# Reading a minibinder interface on type III pantothenate kinase

Target, type III pantothenate kinase from Pseudomonadota: MTTLLIDAGNSRLKWASFSKGQRSPQQAWPYGEHLPQTGVLLHLQTLLAQQSVERIILVHVLGAAFTEALEAFCAQQAVGLSVVQAQAGVYGLELAYPNPAQFGADRFVGLLAVRKLLGSQAAILIDCGTAVTVDALQADGKHLGGVILPGLQLLSDALIHRTQAAHMSATPFEQAKVFNNNTLQSMGSGCLLSLVGALEGIGTRMQEQMTEPAQILLCGGDTELLTNHLRLAHLAYPEALMEGLVYVAEQEACKL

Starting minibinder, 64 residues: EVIPATDESKEKVLEFARENKDKVNVYVDKKDREFRIRLLKGATPEQEEEYKAFIRELKEEARR

Modelled complex:
């Protein structure tokens, strides 16, 4: 009796198995040359062939038409499907967005992860994926809103697009320093340090407007790159969104 | 400091992080099922002693 937890992003499908109250380590499978929608369905076919799945709990950012395709796929496979969407007034959360449909479903799962991991603490969630999102949540469950900014690769891509660096295969983020002696390292350091500096400034401004001290939760694929450069104290939990999906699984089980 | 992740140690580490959110970084390592815990600069001698005692307690529990 296995529940499959899916975070289908623009670049890769992240997944974990949840069974008997335990979650497997997250895996991340790129879509390769496939469009994201095609890549997700191909990866799901592989996962369903590898294990006996009773249901899928899934969050994605790939559009409403894709939700319909997922429903059809899961019906054909005789597998239960729950697609997580942002909703006001559920799980003890009040969303800052007047229209919850405009709040990203992945950001909503992130708020659920905050509640599972931090309880009733005020929090600032930093999710470092393709885009970086920062969202503030008060202890009483009031989401104050947040910001969206480019992630490391998007920052690098913008520079490469506008410069003569197109021959380079990878931007080096891991050894960022303020003084560099070649263009590629200068770009990598600038992207990483500017992102960290922005996050420090945003976090400080948010904290000044919150009613109590917040714990910072850092998550997402670039967590390991950022955690040693971010000077604000934080909990770094790269797989936090999977804990948000576990929270959904637990809440649905309690209704039975 | 590197601590093995169990259900018991996870709860204690997360609680310690919540109680010390301005002075302690915690990294949850998904691959090796361990925590990396670090005291930040600016901690008082009292905070440093509390941190060391917490780490010692976790390490002794992991040996049981």

The site centers on target strand H234–Y237, flanked by loops and by helices bearing L117, L118, T223, E224, T227 and E243. The binder's second strand pairs with it through backbone hydrogen bonds from V26 and V28, while the binder's first helix adds side-chain contacts. None of these binders has been made or tested, so structures and outcomes alike are predictions.

## 1. Y27H

Before Y27H goes on the order sheet, is it predicted to hurt binding? Yes, binding suffers relative to the starting design. On the binder's second strand, tyrosine rests against target T223, E224, T227, A236 and P238. Histidine's smaller, more polar ring may cover that patch poorly, though the variant cannot be placed reliably.

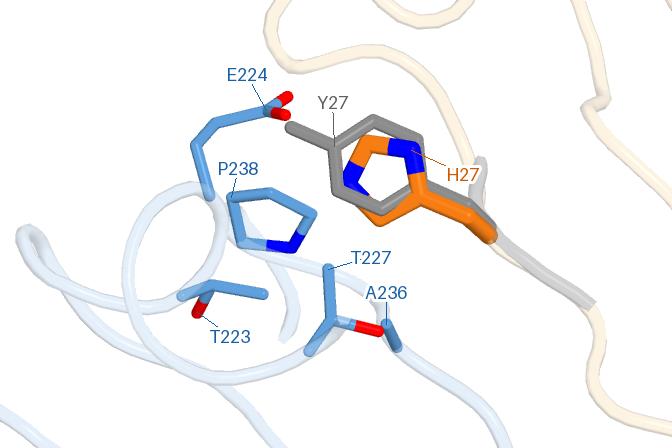
Y27H, with the old side chain gray, the new one orange, and target T223, E224, T227, A236 and P238 blue. Throughout, dashed lines are the polar contacts of just the one model drawn; some don't hold up in repeat predictions, and the text doesn't count them.

## 2. D32R

After D32R, is the binder expected to attach better? Yes, far better, and the swap is kept. This loop aspartate has no lasting target contact, whereas arginine grazes target E224. Binder K30 also settles against target R23 and P25, despite sharing R23's charge. Replacing negative with positive near an acidic residue plausibly helps.

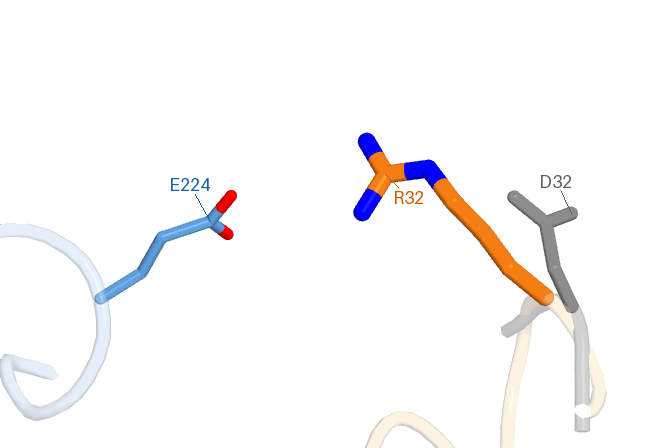
D32R beside target E224.

## 3. V24A

Does V24A outperform the best design so far in predicted binding? Yes, and it carries forward. Both residues only brush target A233 and H234 from the second strand, so local contacts do not explain the gain. Elsewhere, binder K10 bonds with target Y237 and E243, and binder K21 with the target's P213 backbone.

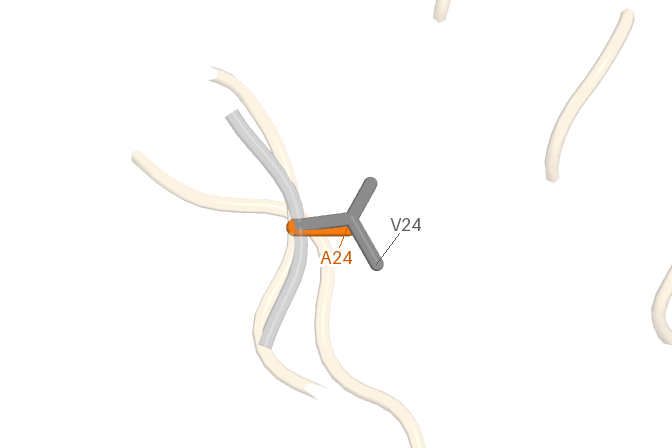
V24A, with no target residue near enough to draw.

## 4. K21H

Is the K21H variant worth pursuing? No, it is predicted to bind worse. The loop lysine hydrogen-bonds to target Q121 and the P213 backbone. Histidine still lies against target P213 and Q215 but makes neither bond, perhaps lacking lysine's reach and charge.

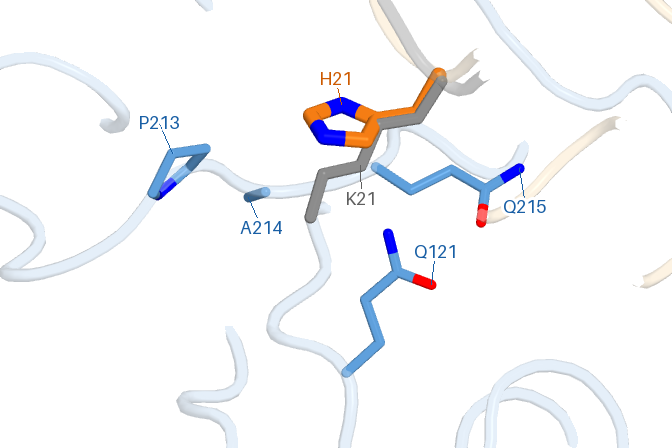
K21H among target Q121, P213, A214 and Q215.

## 5. Y27E

True or false: Y27E is modelled to bind less tightly than the best design so far. True, far less tightly. No dependable bound structure emerges. Glutamate removes the ring that covers the patch around target A236 and P238, and could also be repelled by target E224.

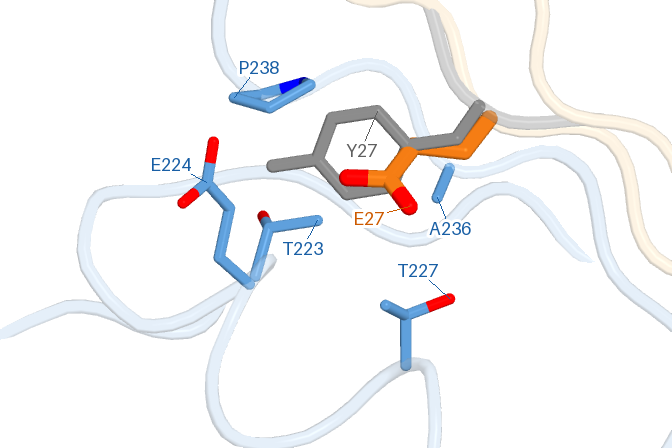
Y27E with target T223, E224, T227, A236 and P238.

## 6. R18T

What is the verdict on R18T? Neutral for predicted binding, so R18 stays. From the first helix, arginine hydrogen-bonds to the target's L117 backbone and leans on L118 and Q121. The shorter threonine retains only the Q121 contact, suggesting the others are dispensable.

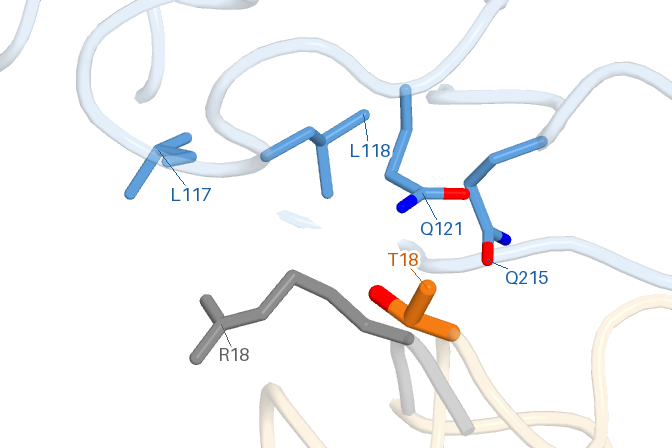
R18T near target L117, L118, Q121 and Q215.

## 7. D22M

Before ordering D22M, should we expect it to hurt binding? Yes, predicted binding suffers greatly. Either loop residue merely skims target A233, leaving no local explanation. The effect may be indirect: although new contacts form elsewhere, binder L14 leaves target L235, and binder K10 and K21 lose their hydrogen bonds to target Y237 and Q121.

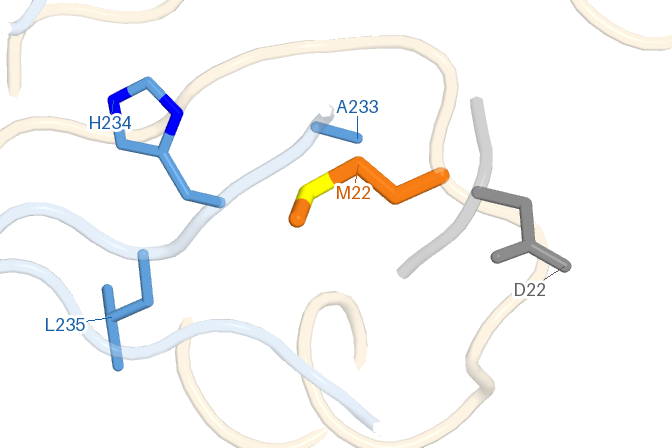
D22M alongside target A233, H234 and L235.

## 8. N25S

Could you say whether the binder attaches better after N25S? No, it is predicted to attach less well. Serine keeps this second-strand position's hydrogen bond to the target's H234 backbone and also engages the histidine side chain. However, binder K10 and K21 lose bonds to the target, which may outweigh the local gain.

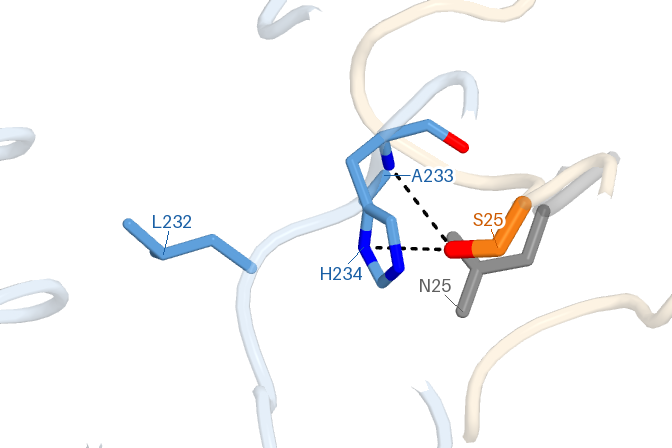
N25S next to target L232, A233 and H234.

## 9. V28W

Does V28W outperform the best design so far? No, it underperforms badly in computed binding. Like valine, tryptophan pairs with the target's A236 backbone and contacts Y237. Its bulk may push the binder's first helix aside, since K10 loses its bonds to target Y237 and E243, and R18 its bond to target L117.

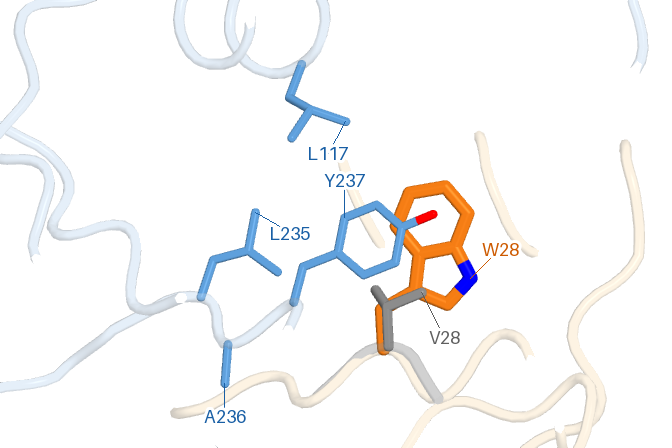
V28W with target L117, L235, A236 and Y237.

## 10. K21E

Is K21E worth pursuing for binding? No, the prediction is far worse. Glutamate still bonds to target Q121 and touches Q215, but loses P213. Unlike lysine, it cannot donate a hydrogen bond to a backbone carbonyl. That is probably only part of the cause, since the R18T variant loses the same bond harmlessly.

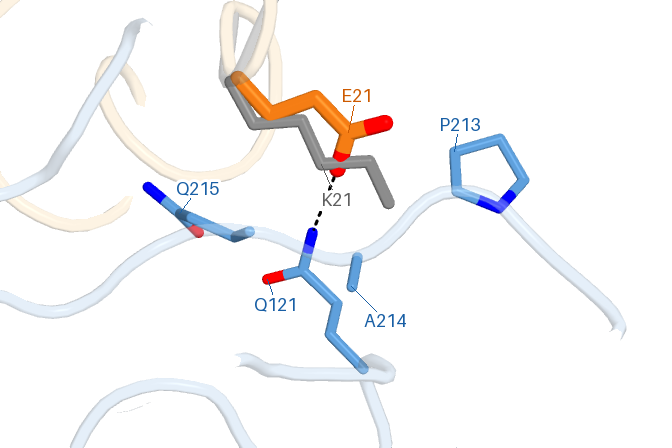
K21E among target Q121, P213, A214 and Q215.

## 11. L14N

True or false: L14N weakens predicted binding relative to the best design so far. True, by a wide margin. This first-helix leucine makes a hydrophobic contact with target L235. Polar asparagine probably suits that surface poorly, though the variant's placement is too uncertain to show its contacts.

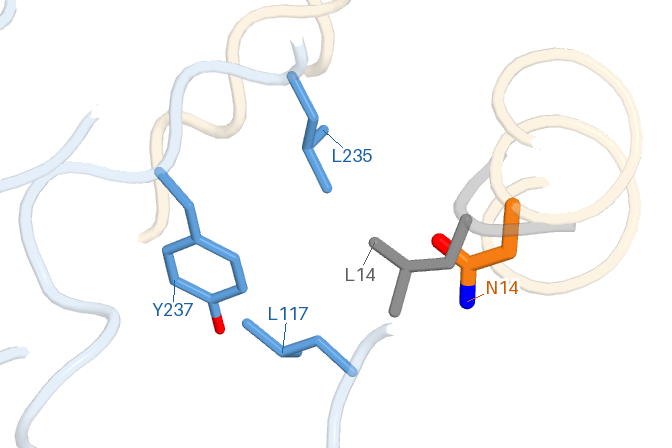
L14N near target L117, L235 and Y237.

## 12. D7V

What is the verdict on D7V? Computed binding is about the same, and D7 stays. The loop aspartate only grazes target Q22, and valine finds no consistent partner, so this position appears peripheral.

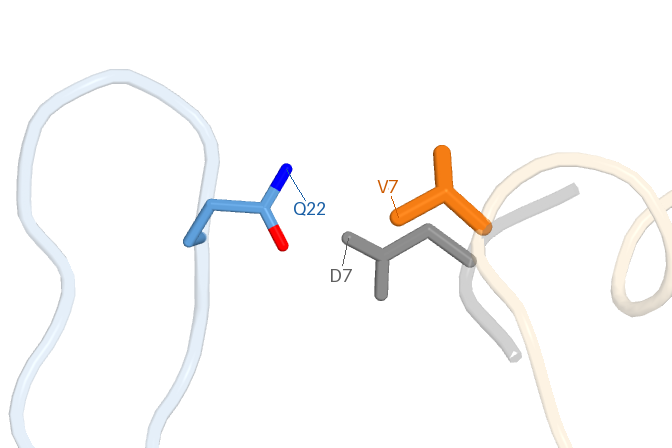
D7V with target Q22.

## 13. Y27A

Before Y27A is ordered, is it expected to hurt binding? Yes, severely. Alanine's methyl group presumably cannot span the patch that tyrosine covers between target T223 and P238. The variant has no trustworthy bound arrangement to inspect.

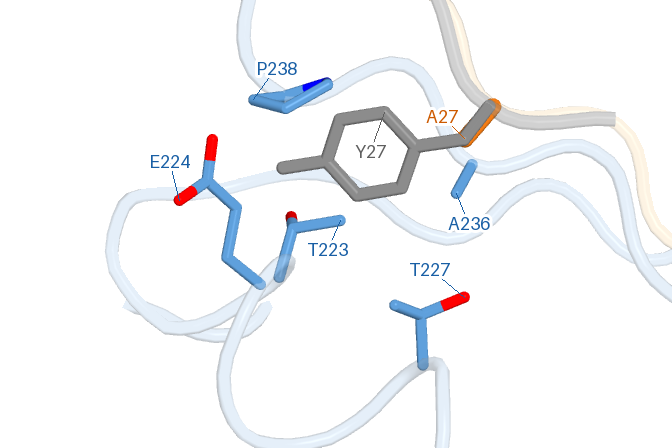
Y27A with target T223, E224, T227, A236 and P238.

## 14. K10E

After K10E, does the binder attach better than before? Yes, it is predicted to, and the swap is kept. On the first helix, glutamate preserves the hydrogen bond to target Y237 and adds packing against it, while binder L14 gains contact with target L117. That closer fit may outweigh trading a salt bridge with target E243 for neighboring negative charges.

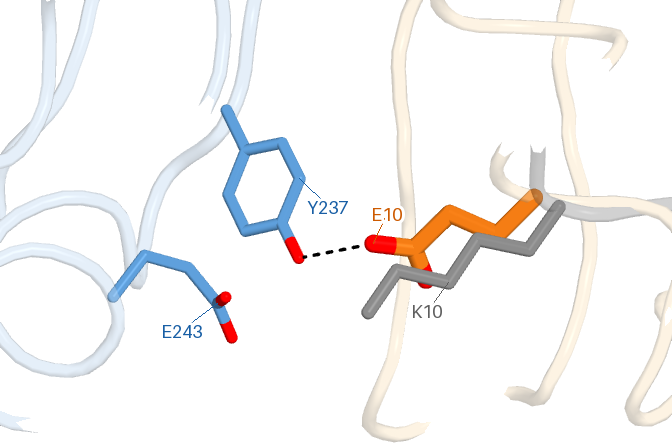
K10E beside target Y237 and E243.

## 15. K30R

Does K30R outperform the best design so far? No, their predicted binding is alike, so K30 stays. Both loop residues touch target E239 and sit near positively charged R23. Arginine adds hydrogen bonds to target Y237 and the R23 backbone, plus a salt bridge with E243, without evident benefit.

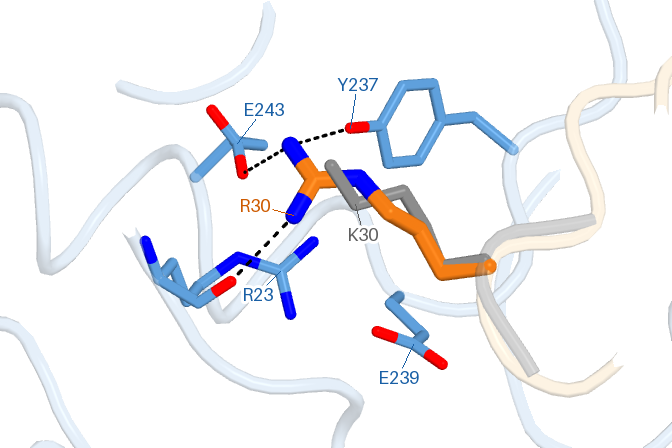
K30R among target R23, Y237, E239 and E243.

## 16. R32K

Is R32K worth pursuing? Not for predicted binding, which is essentially unchanged, so R32 stays. By now this loop arginine forms a salt bridge with target E224. Lysine loses it, while binder Y27 gains a hydrogen bond to E224. Having a positive charge here, or simply avoiding aspartate, may matter more than the bridge.

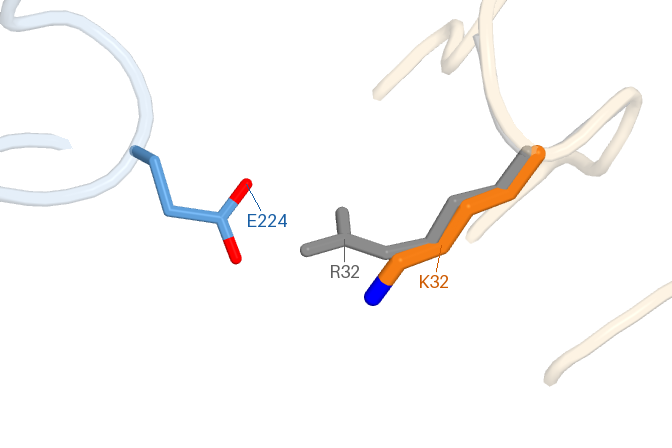
R32K beside target E224.

## 17. R38K

True or false: R38K is expected to bind less tightly than the best design so far. False; the two are roughly equal, and R38 stays. Neither residue holds a target contact from this third-strand position, and the charge is conserved.

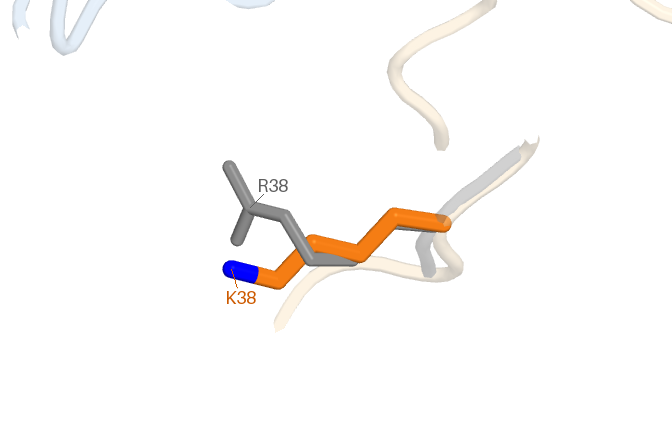
R38K, with no target residue near enough to draw.

## 18. Y27L

What is the verdict on Y27L? Strongly detrimental to predicted binding. Leucine still reaches target A236 and P238 but loses T223, E224 and T227, and binder R36 loses its salt bridge with target E224. Hydrophobicity alone seems unable to replace tyrosine's long, flat shape.

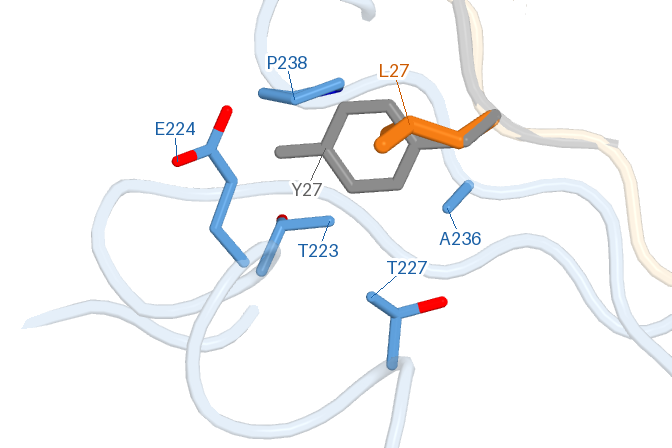
Y27L with target T223, E224, T227, A236 and P238.

## What this target wants

The best design overall combines D32R, V24A and K10E, and is predicted to bind far better than the start, with a confidently modelled interface.

Final sequence: EVIPATDESEEKVLEFARENKDKANVYVDKKRREFRIRLLKGATPEQEEEYKAFIRELKEEARR

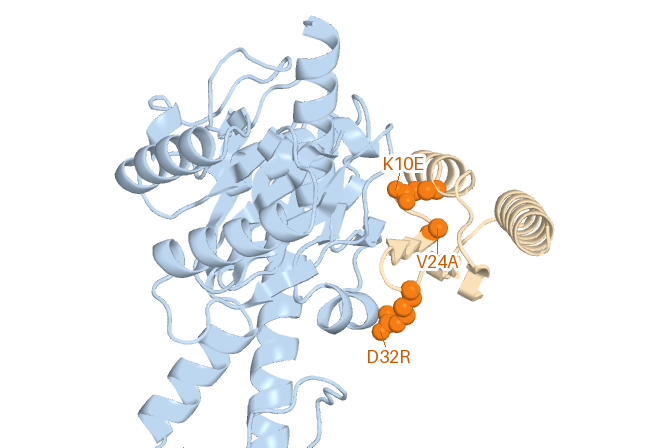
The final complex, with the target pale blue, the binder pale orange, and side chains that differ from the start as orange spheres.

The predictions favor a binder strand that pairs with target H234 and A236 through V26 and V28. Around it, they favor tyrosine at binder position 27 to span the patch from target T223 to P238, hydrophobic leucine at 14 against target L235, and a long, positive lysine at 21 near target Q121 and P213. They also prefer a positive residue at binder position 32, a small alanine at 24, and glutamate at 10 against target Y237. Binder positions 7, 18, 30 and 38 tolerate the swaps tried.

On the binder, the predictions argue against shrinking Y27, making L14 polar, replacing K21 with histidine or glutamate, and putting bulky tryptophan at 28. They also disfavor methionine at 22 and serine at 25, where local contacts survive but others across the interface are lost.